Researcher: The target is the hydrogenase maturation nickel metallochaperone HypA: MHDTFLNERIYEALLELCQKNKILKLNKVNIVVNMDSHISENSLREYFGERNNKIFGNWTEIIVEKQDVGKLNAVIKSIEGESSNE

The starting antibody Fv, numbered sequentially along each chain, is: VH: EVQLVESGGGLVKPGGSLRLSCAASGFTFSTYIMHWVRQTPEKRLEWVATIFQNPSNTYFPDSVKGRFTISRDNAKNSLYLQMNSLRAEDTAVYYCARELKDLRYLWTNVFEVWGQGTTVTVSS VL: DIVMTQTPLSLSVTPGQPASISCKSSQRLVDSDGNGYVNWYLQKPGQSPQLLIYYVSNRASGVPDRFSGSGSGTDFTLKISRVEAEDVGVYYCMQGLGPSATFGGGTKVEIK

Co-folded model of the target and the binder:
Amino acid sequence: MHDTFLNERIYEALLELCQKNKILKLNKVNIVVNMDSHISENSLREYFGERNNKIFGNWTEIIVEKQDVGKLNAVIKSIEGESSNE
Amino acid sequence: EVQLVESGGGLVKPGGSLRLSCAASGFTFSTYIMHWVRQTPEKRLEWVATIFQNPSNTYFPDSVKGRFTISRDNAKNSLYLQMNSLRAEDTAVYYCARELKDLRYLWTNVFEVWGQGTTVTVSS
Amino acid sequence: DIVMTQTPLSLSVTPGQPASISCKSSQRLVDSDGNGYVNWYLQKPGQSPQLLIYYVSNRASGVPDRFSGSGSGTDFTLKISRVEAEDVGVYYCMQGLGPSATFGGGTKVEIK
Repeated sequence: MHDTFLNERIYEALLELCQKNKILKLNKVNIVVNMDSHISENSLREYFGERNNKIFGNWTEIIVEKQDVGKLNAVIKSIEGESSNE
Repeated sequence: EVQLVESGGGLVKPGGSLRLSCAASGFTFSTYIMHWVRQTPEKRLEWVATIFQNPSNTYFPDSVKGRFTISRDNAKNSLYLQMNSLRAEDTAVYYCARELKDLRYLWTNVFEVWGQGTTVTVSS
Repeated sequence: DIVMTQTPLSLSVTPGQPASISCKSSQRLVDSDGNGYVNWYLQKPGQSPQLLIYYVSNRASGVPDRFSGSGSGTDFTLKISRVEAEDVGVYYCMQGLGPSATFGGGTKVEIK
């Protein structure tokens, strides 16, 4: 099952999650995808790099794990970043 | 207030077609995964269709695959179910449902908000 | 498809007493981090189903804390610590591992 649409879904979800948590610079994200997923660190990094977004960058550590979370699904397990508390 | 209101149910003969509508209000419709769930006369609940925020991503159980089509019009805050080649076993109350959005889970499969239902009867 | 088997089929409870409903799945619904993909719904007489519990143990908004869920592996339980008149209806478990979703057959709860 091709699931490359998840690159976009993960990107959009991360943006909203960072905004709600007042994260201005995302340092690390751990993403879980299903065992049969085509999503990888490289695919996400390519997708993020095509978008001019200051929250993500070459500094963002992306960890992709595979678990039985259901076909076509992905979970943002954790994020770490720098907030706007000034 | 969040509301889902189904319409379009009725009596139809086997082999016929019917289109159901669900009007959504009180939330940003375009950002939610939406579902159709039916309840048979025996009170069994059955999932029948899912549509993602991108309308081209749709999923169905084998029991209706190829006969039912789910669609949405995000500009009109409306969800639709086109039912073709209807059978007696499709007789049910049809609910539209809004999925619980959890930004960590891209597909939660949690039916958080349900409409009031619209009744479809397939009978000779 | 994943089969969800609910027991009992019906339950008559004295007001103020606890109630317990079991749901067994035909395969594991818990991931390696302990997250379970089981939801519970209540359909009160004349109403649409409403979400009670999602992901085994999380109460939906507005659900009283007398409702609790638990379980692991293939065995899941919904408990009502003190049944009230407003709790009558049919309770359904559901697996949400996806892409499909399947419901249990329902448990009717009545006050005696």

Modeller: Every structure here is modelled, so each effect on binding is a prediction rather than a measurement.

Researcher: With H: and L: marking heavy and light chains, and target residues unprefixed, what about L to W at position H:103, R to Y at H:104 and L to F at H:106?

Modeller: Predicted binding is weaker. In the parent sequence, H:L103 rests against helical E16, L17 and K20, while H:L106 nestles among R9, I10, A13, A74 and I76. The backbones of H:R104 and H:L106 hydrogen-bond to those of I76 and A74. Aromatic rings may crowd this CDR-H3 site, but the mutant cannot be placed reliably.

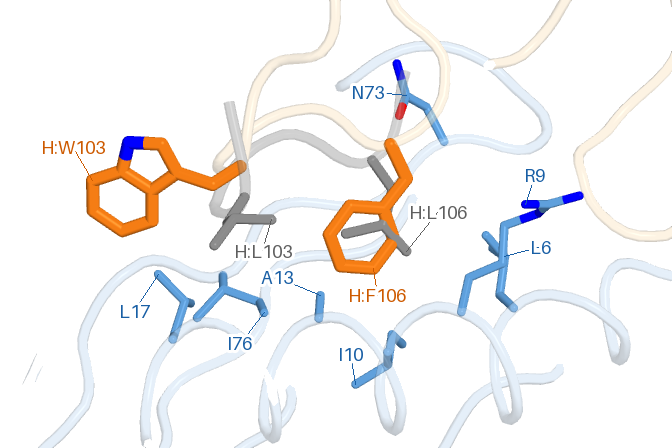
L to W at H:103 and L to F at H:106 near I10, A13 and L17, with old side chains gray, new ones orange and target residues blue. Only one of the repeated predictions is pictured each time, with dashes for its possible hydrogen bonds; the discussion ignores those that don't recur across predictions.

Researcher: And L to V at positions H:103 and H:106, with D to R at L:31?

Modeller: That underperforms in silico, without a dependable pose. Valine may be too short to replace the leucines' packing, though the loss cannot be separated from replacing L:D31, which grazes D68 and V69.

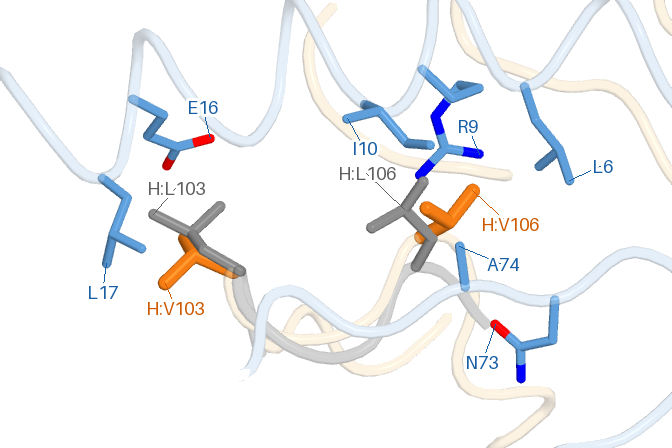
L to V at H:103 and H:106, near I10, E16 and L17.

Researcher: What does L to Y at position H:106 do alone?

Modeller: It is expected to hurt. The geometry is uncertain, but a large, polar-tipped ring probably suits the largely nonpolar space around I10, A13 and I76 less well than leucine.

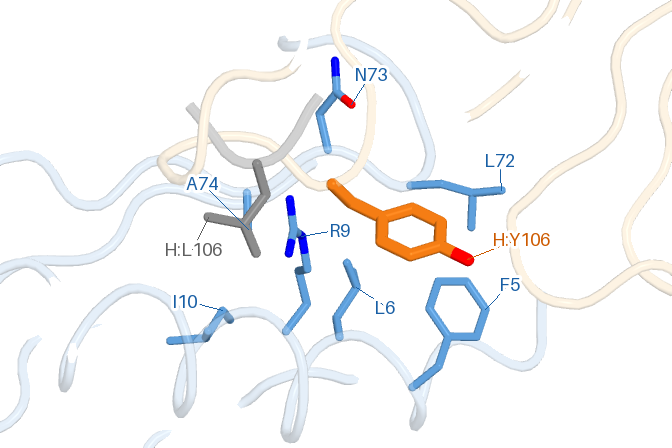
L to Y at H:106, beside R9, I10 and A74.

Researcher: How about W to P at position H:107, D to S at L:33 and G to L at L:98?

Modeller: Predicted binding is about the same, so the parent sequence stays. Proline gives up tryptophan's packing against L72 and backbone hydrogen bond to N73, while L:33 remains peripheral. New packing, including L:L98 against K71, may compensate.

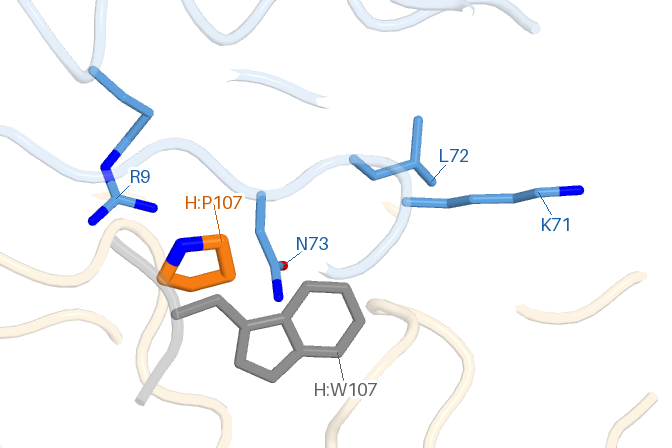
W to P at H:107, beside L72 and N73.

Researcher: What about R to Q at position H:104 with W to R at H:107?

Modeller: Predicted binding is much stronger, and this becomes the parent sequence. H:Q104 keeps the backbone pairing with I76 and adds hydrogen bonds to the backbone of I76 and K77. H:R107 lies against N73, the pose shifts, and L:S32 loses its bond to Q67. Glutamine's amide plausibly suits the exposed strand backbone, but neither change can be credited alone.

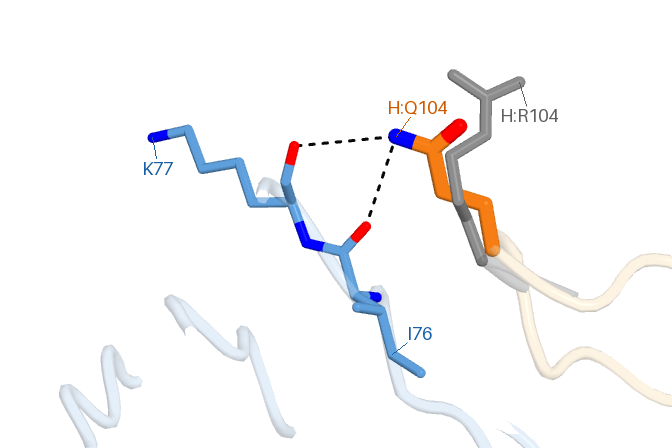
R to Q at H:104, beside I76 and K77.

Researcher: And N to W at position H:57, L to Y at H:103 and D to N at L:31?

Modeller: Together they are predicted to be harmful. H:N57 packs against F5, whereas tryptophan only brushes T4. H:Y103 keeps leucine's partners and adds A13, and L:31 stays marginal. Losing the F5 contact may outweigh any added packing.

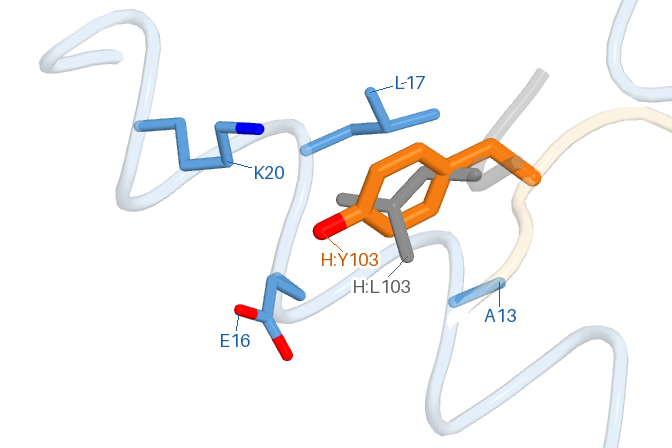
L to Y at H:103, with A13, E16, L17 and K20.

Researcher: What happens with T to G at position H:108?

Modeller: It is predicted to be harmless, but brings no gain and is not kept. Both residues merely skim R9 and N73. Elsewhere, new packing of H:I33 against R9 may offset a lost bond from H:Q104 to I76.

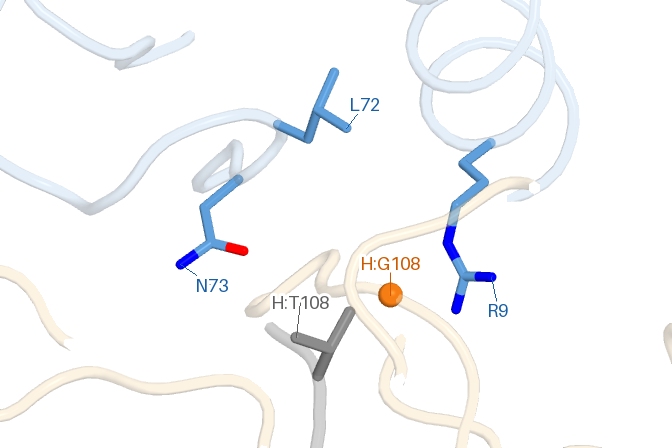
T to G at H:108, near R9, L72 and N73.

Researcher: And L to T at position H:106?

Modeller: Predicted binding is far weaker. Threonine keeps the backbone pairing with A74 and adds another hydrogen bond there, but loses packing against A13 and A74. A polar bond apparently cannot replace leucine's hydrophobic bulk.

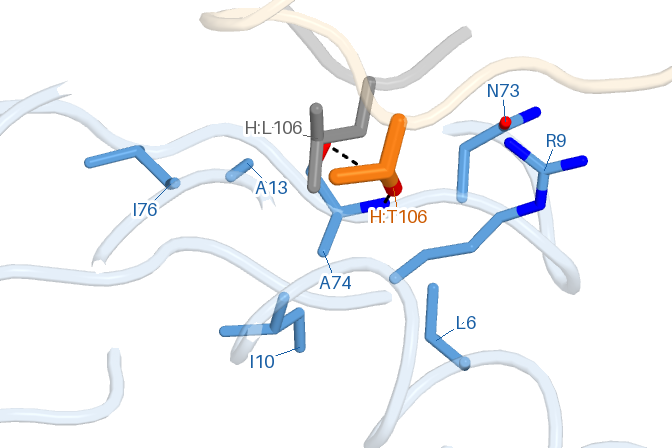
L to T at H:106, among I10, A13 and A74.

Researcher: How does K to Y at position H:101 fare with L to Y at L:97?

Modeller: The mutant underperforms badly in silico and has no trustworthy pose. In the parent sequence, H:K101 forms a salt bridge with E16 and L:L97 rests on G70. Removing the charge is a plausible cause, though either tyrosine could contribute.

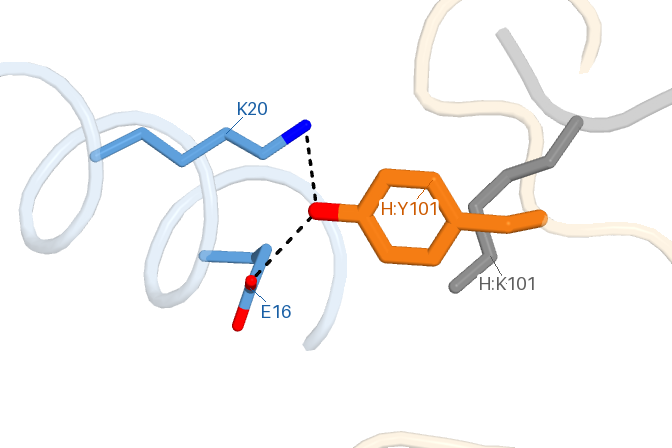
K to Y at H:101, near E16 and K20.

Researcher: What about L to D at position L:97?

Modeller: Predicted binding is essentially unchanged, so leucine stays. This CDR-L3 position exchanges packing against G70 for a salt bridge with K71, apparently an even trade.

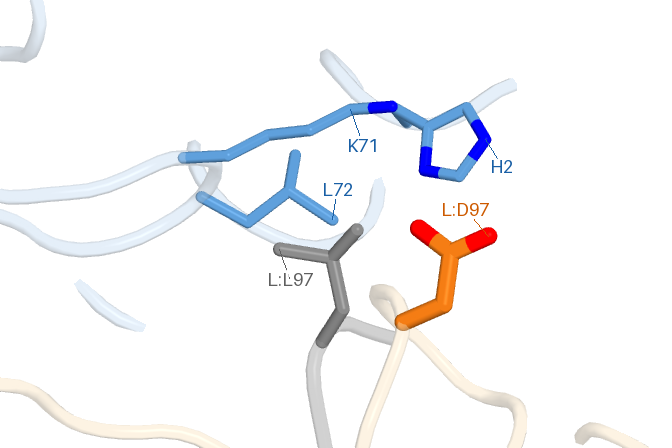
L to D at L:97 near K71, with the old binder overlaid on the new pose.

Researcher: And T to P at position H:108?

Modeller: This is expected to help, and it joins the parent sequence. Threonine makes only glancing contacts, whereas proline packs against helical F5 and may also stiffen CDR-H3. Elsewhere, L:D31 settles against D68, although H:Q104 loses a bond to I76.

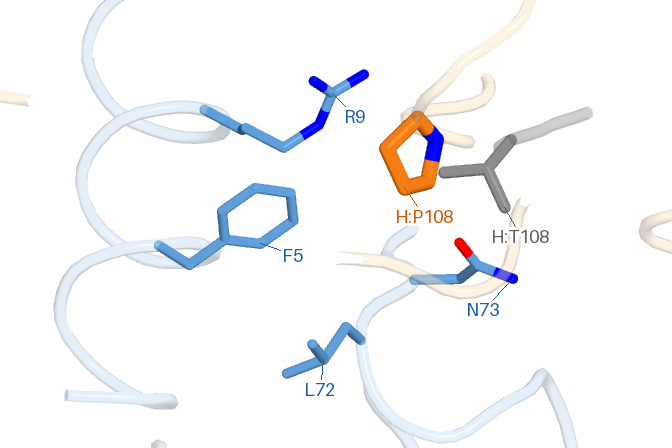
T to P at H:108, near F5, R9 and N73.

Researcher: What does Q to N at position H:53 do?

Modeller: It is predicted to be very harmful. Glutamine in CDR-H2 lies against E12, while asparagine hardly reaches E8. Contacts of H:N57 with E8, H:P108 with F5 and L:Y37 with G70 also disappear. Despite some gains elsewhere, shortening this side chain seems to unsettle the wider interface.

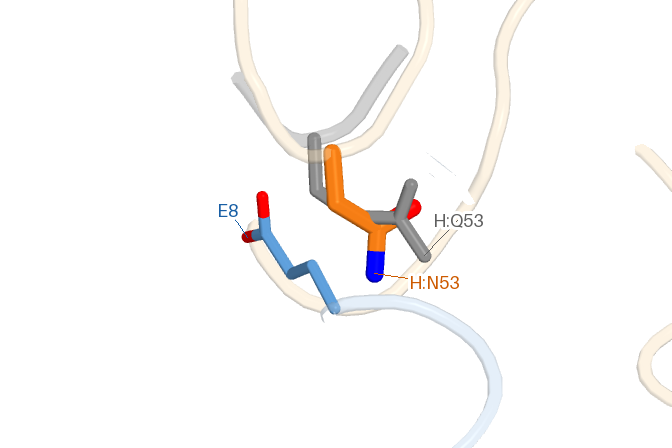
Q to N at H:53 near E8, with the old binder overlaid on the new pose.

Researcher: How about Q to L at position H:53, N to V at H:57 and P to G at H:108?

Modeller: Predicted binding is weaker. H:L53 and H:V57 retain packing against E12 and E8, and new backbone hydrogen bonds reach E12 and R9. Glycine gives up proline's F5 contact, which may matter, but the contacts reveal no clear culprit.

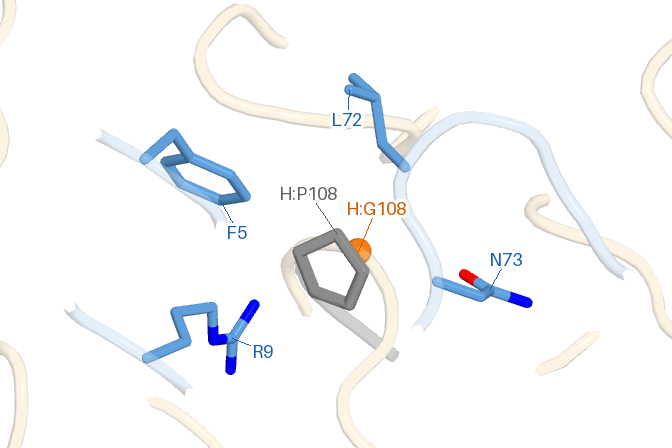
P to G at H:108, near F5 and R9.

Researcher: And Q to L at position H:53 by itself?

Modeller: It underperforms in silico. Leucine still meets E12, but H:Y59 and H:P108 lose their packing against F5, and L:Y37 its bond to G70. Taken with asparagine, this suggests the site prefers both glutamine's reach and its polarity.

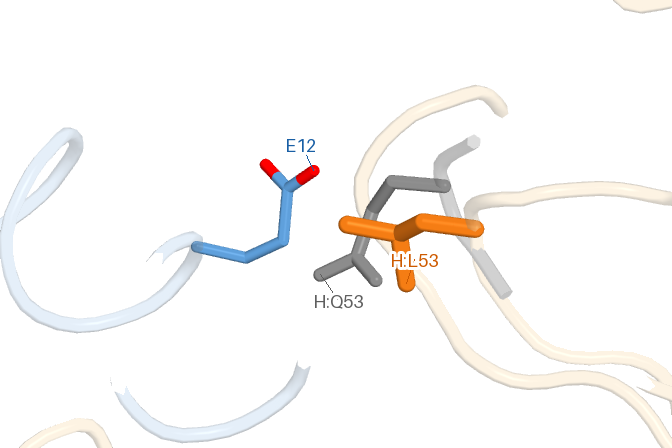
Q to L at H:53, beside E12.

Researcher: What about L to R at position H:100, D to R at L:31 and D to N at L:33?

Modeller: This mutant outperforms the parent sequence in silico and replaces it. L:R31 turns simple packing against D68 into a salt bridge and also rests on G70. Previously unengaged, position L:33 now hydrogen-bonds to the D68 backbone. Neither residue at H:100 makes lasting target contact, and L:Y37 loses its G70 bond and N73 packing. Removing negative charge near D68 plausibly helps, though the changes are not separated.

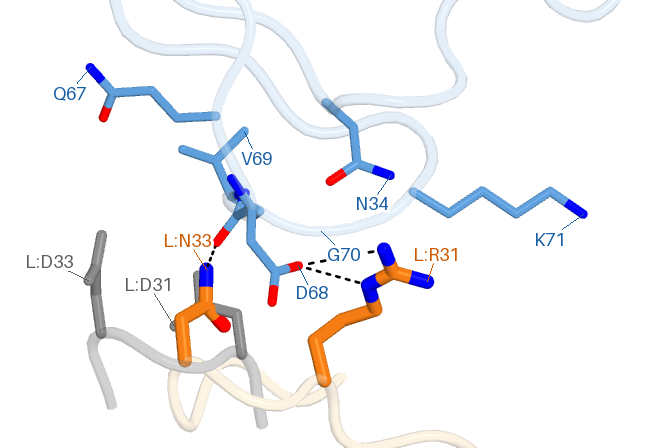
D to R at L:31 and D to N at L:33, near D68 and G70.

Researcher: Which design ranks highest overall?

Modeller: That one, with much stronger predicted binding than the start. It carries H:R100, H:Q104, H:R107, H:P108, L:R31 and L:N33: VH: EVQLVESGGGLVKPGGSLRLSCAASGFTFSTYIMHWVRQTPEKRLEWVATIFQNPSNTYFPDSVKGRFTISRDNAKNSLYLQMNSLRAEDTAVYYCARERKDLQYLRPNVFEVWGQGTTVTVSS VL: DIVMTQTPLSLSVTPGQPASISCKSSQRLVRSNGNGYVNWYLQKPGQSPQLLIYYVSNRASGVPDRFSGSGSGTDFTLKISRVEAEDVGVYYCMQGLGPSATFGGGTKVEIK

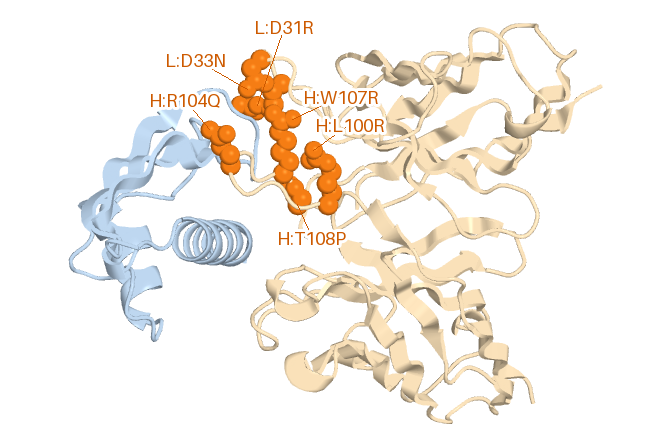
The final complex, with the target pale blue, the binder pale orange and side chains differing from the start as orange spheres.

Researcher: What does this target want from a binder?

Modeller: The predictions favor a CDR-H3 that pairs its backbone with A74 and I76 and sets leucines at H:103 and H:106 against the helix. They also favor proline at H:108 against F5 and glutamine at H:53 against E12. Support for H:L103, a positive H:101 facing E16, an amide at H:104 and a less acidic CDR-L1 near D68 comes only from combined changes. The models advise against aromatic or small polar residues at H:106, and against shortening H:Q53 or making it nonpolar.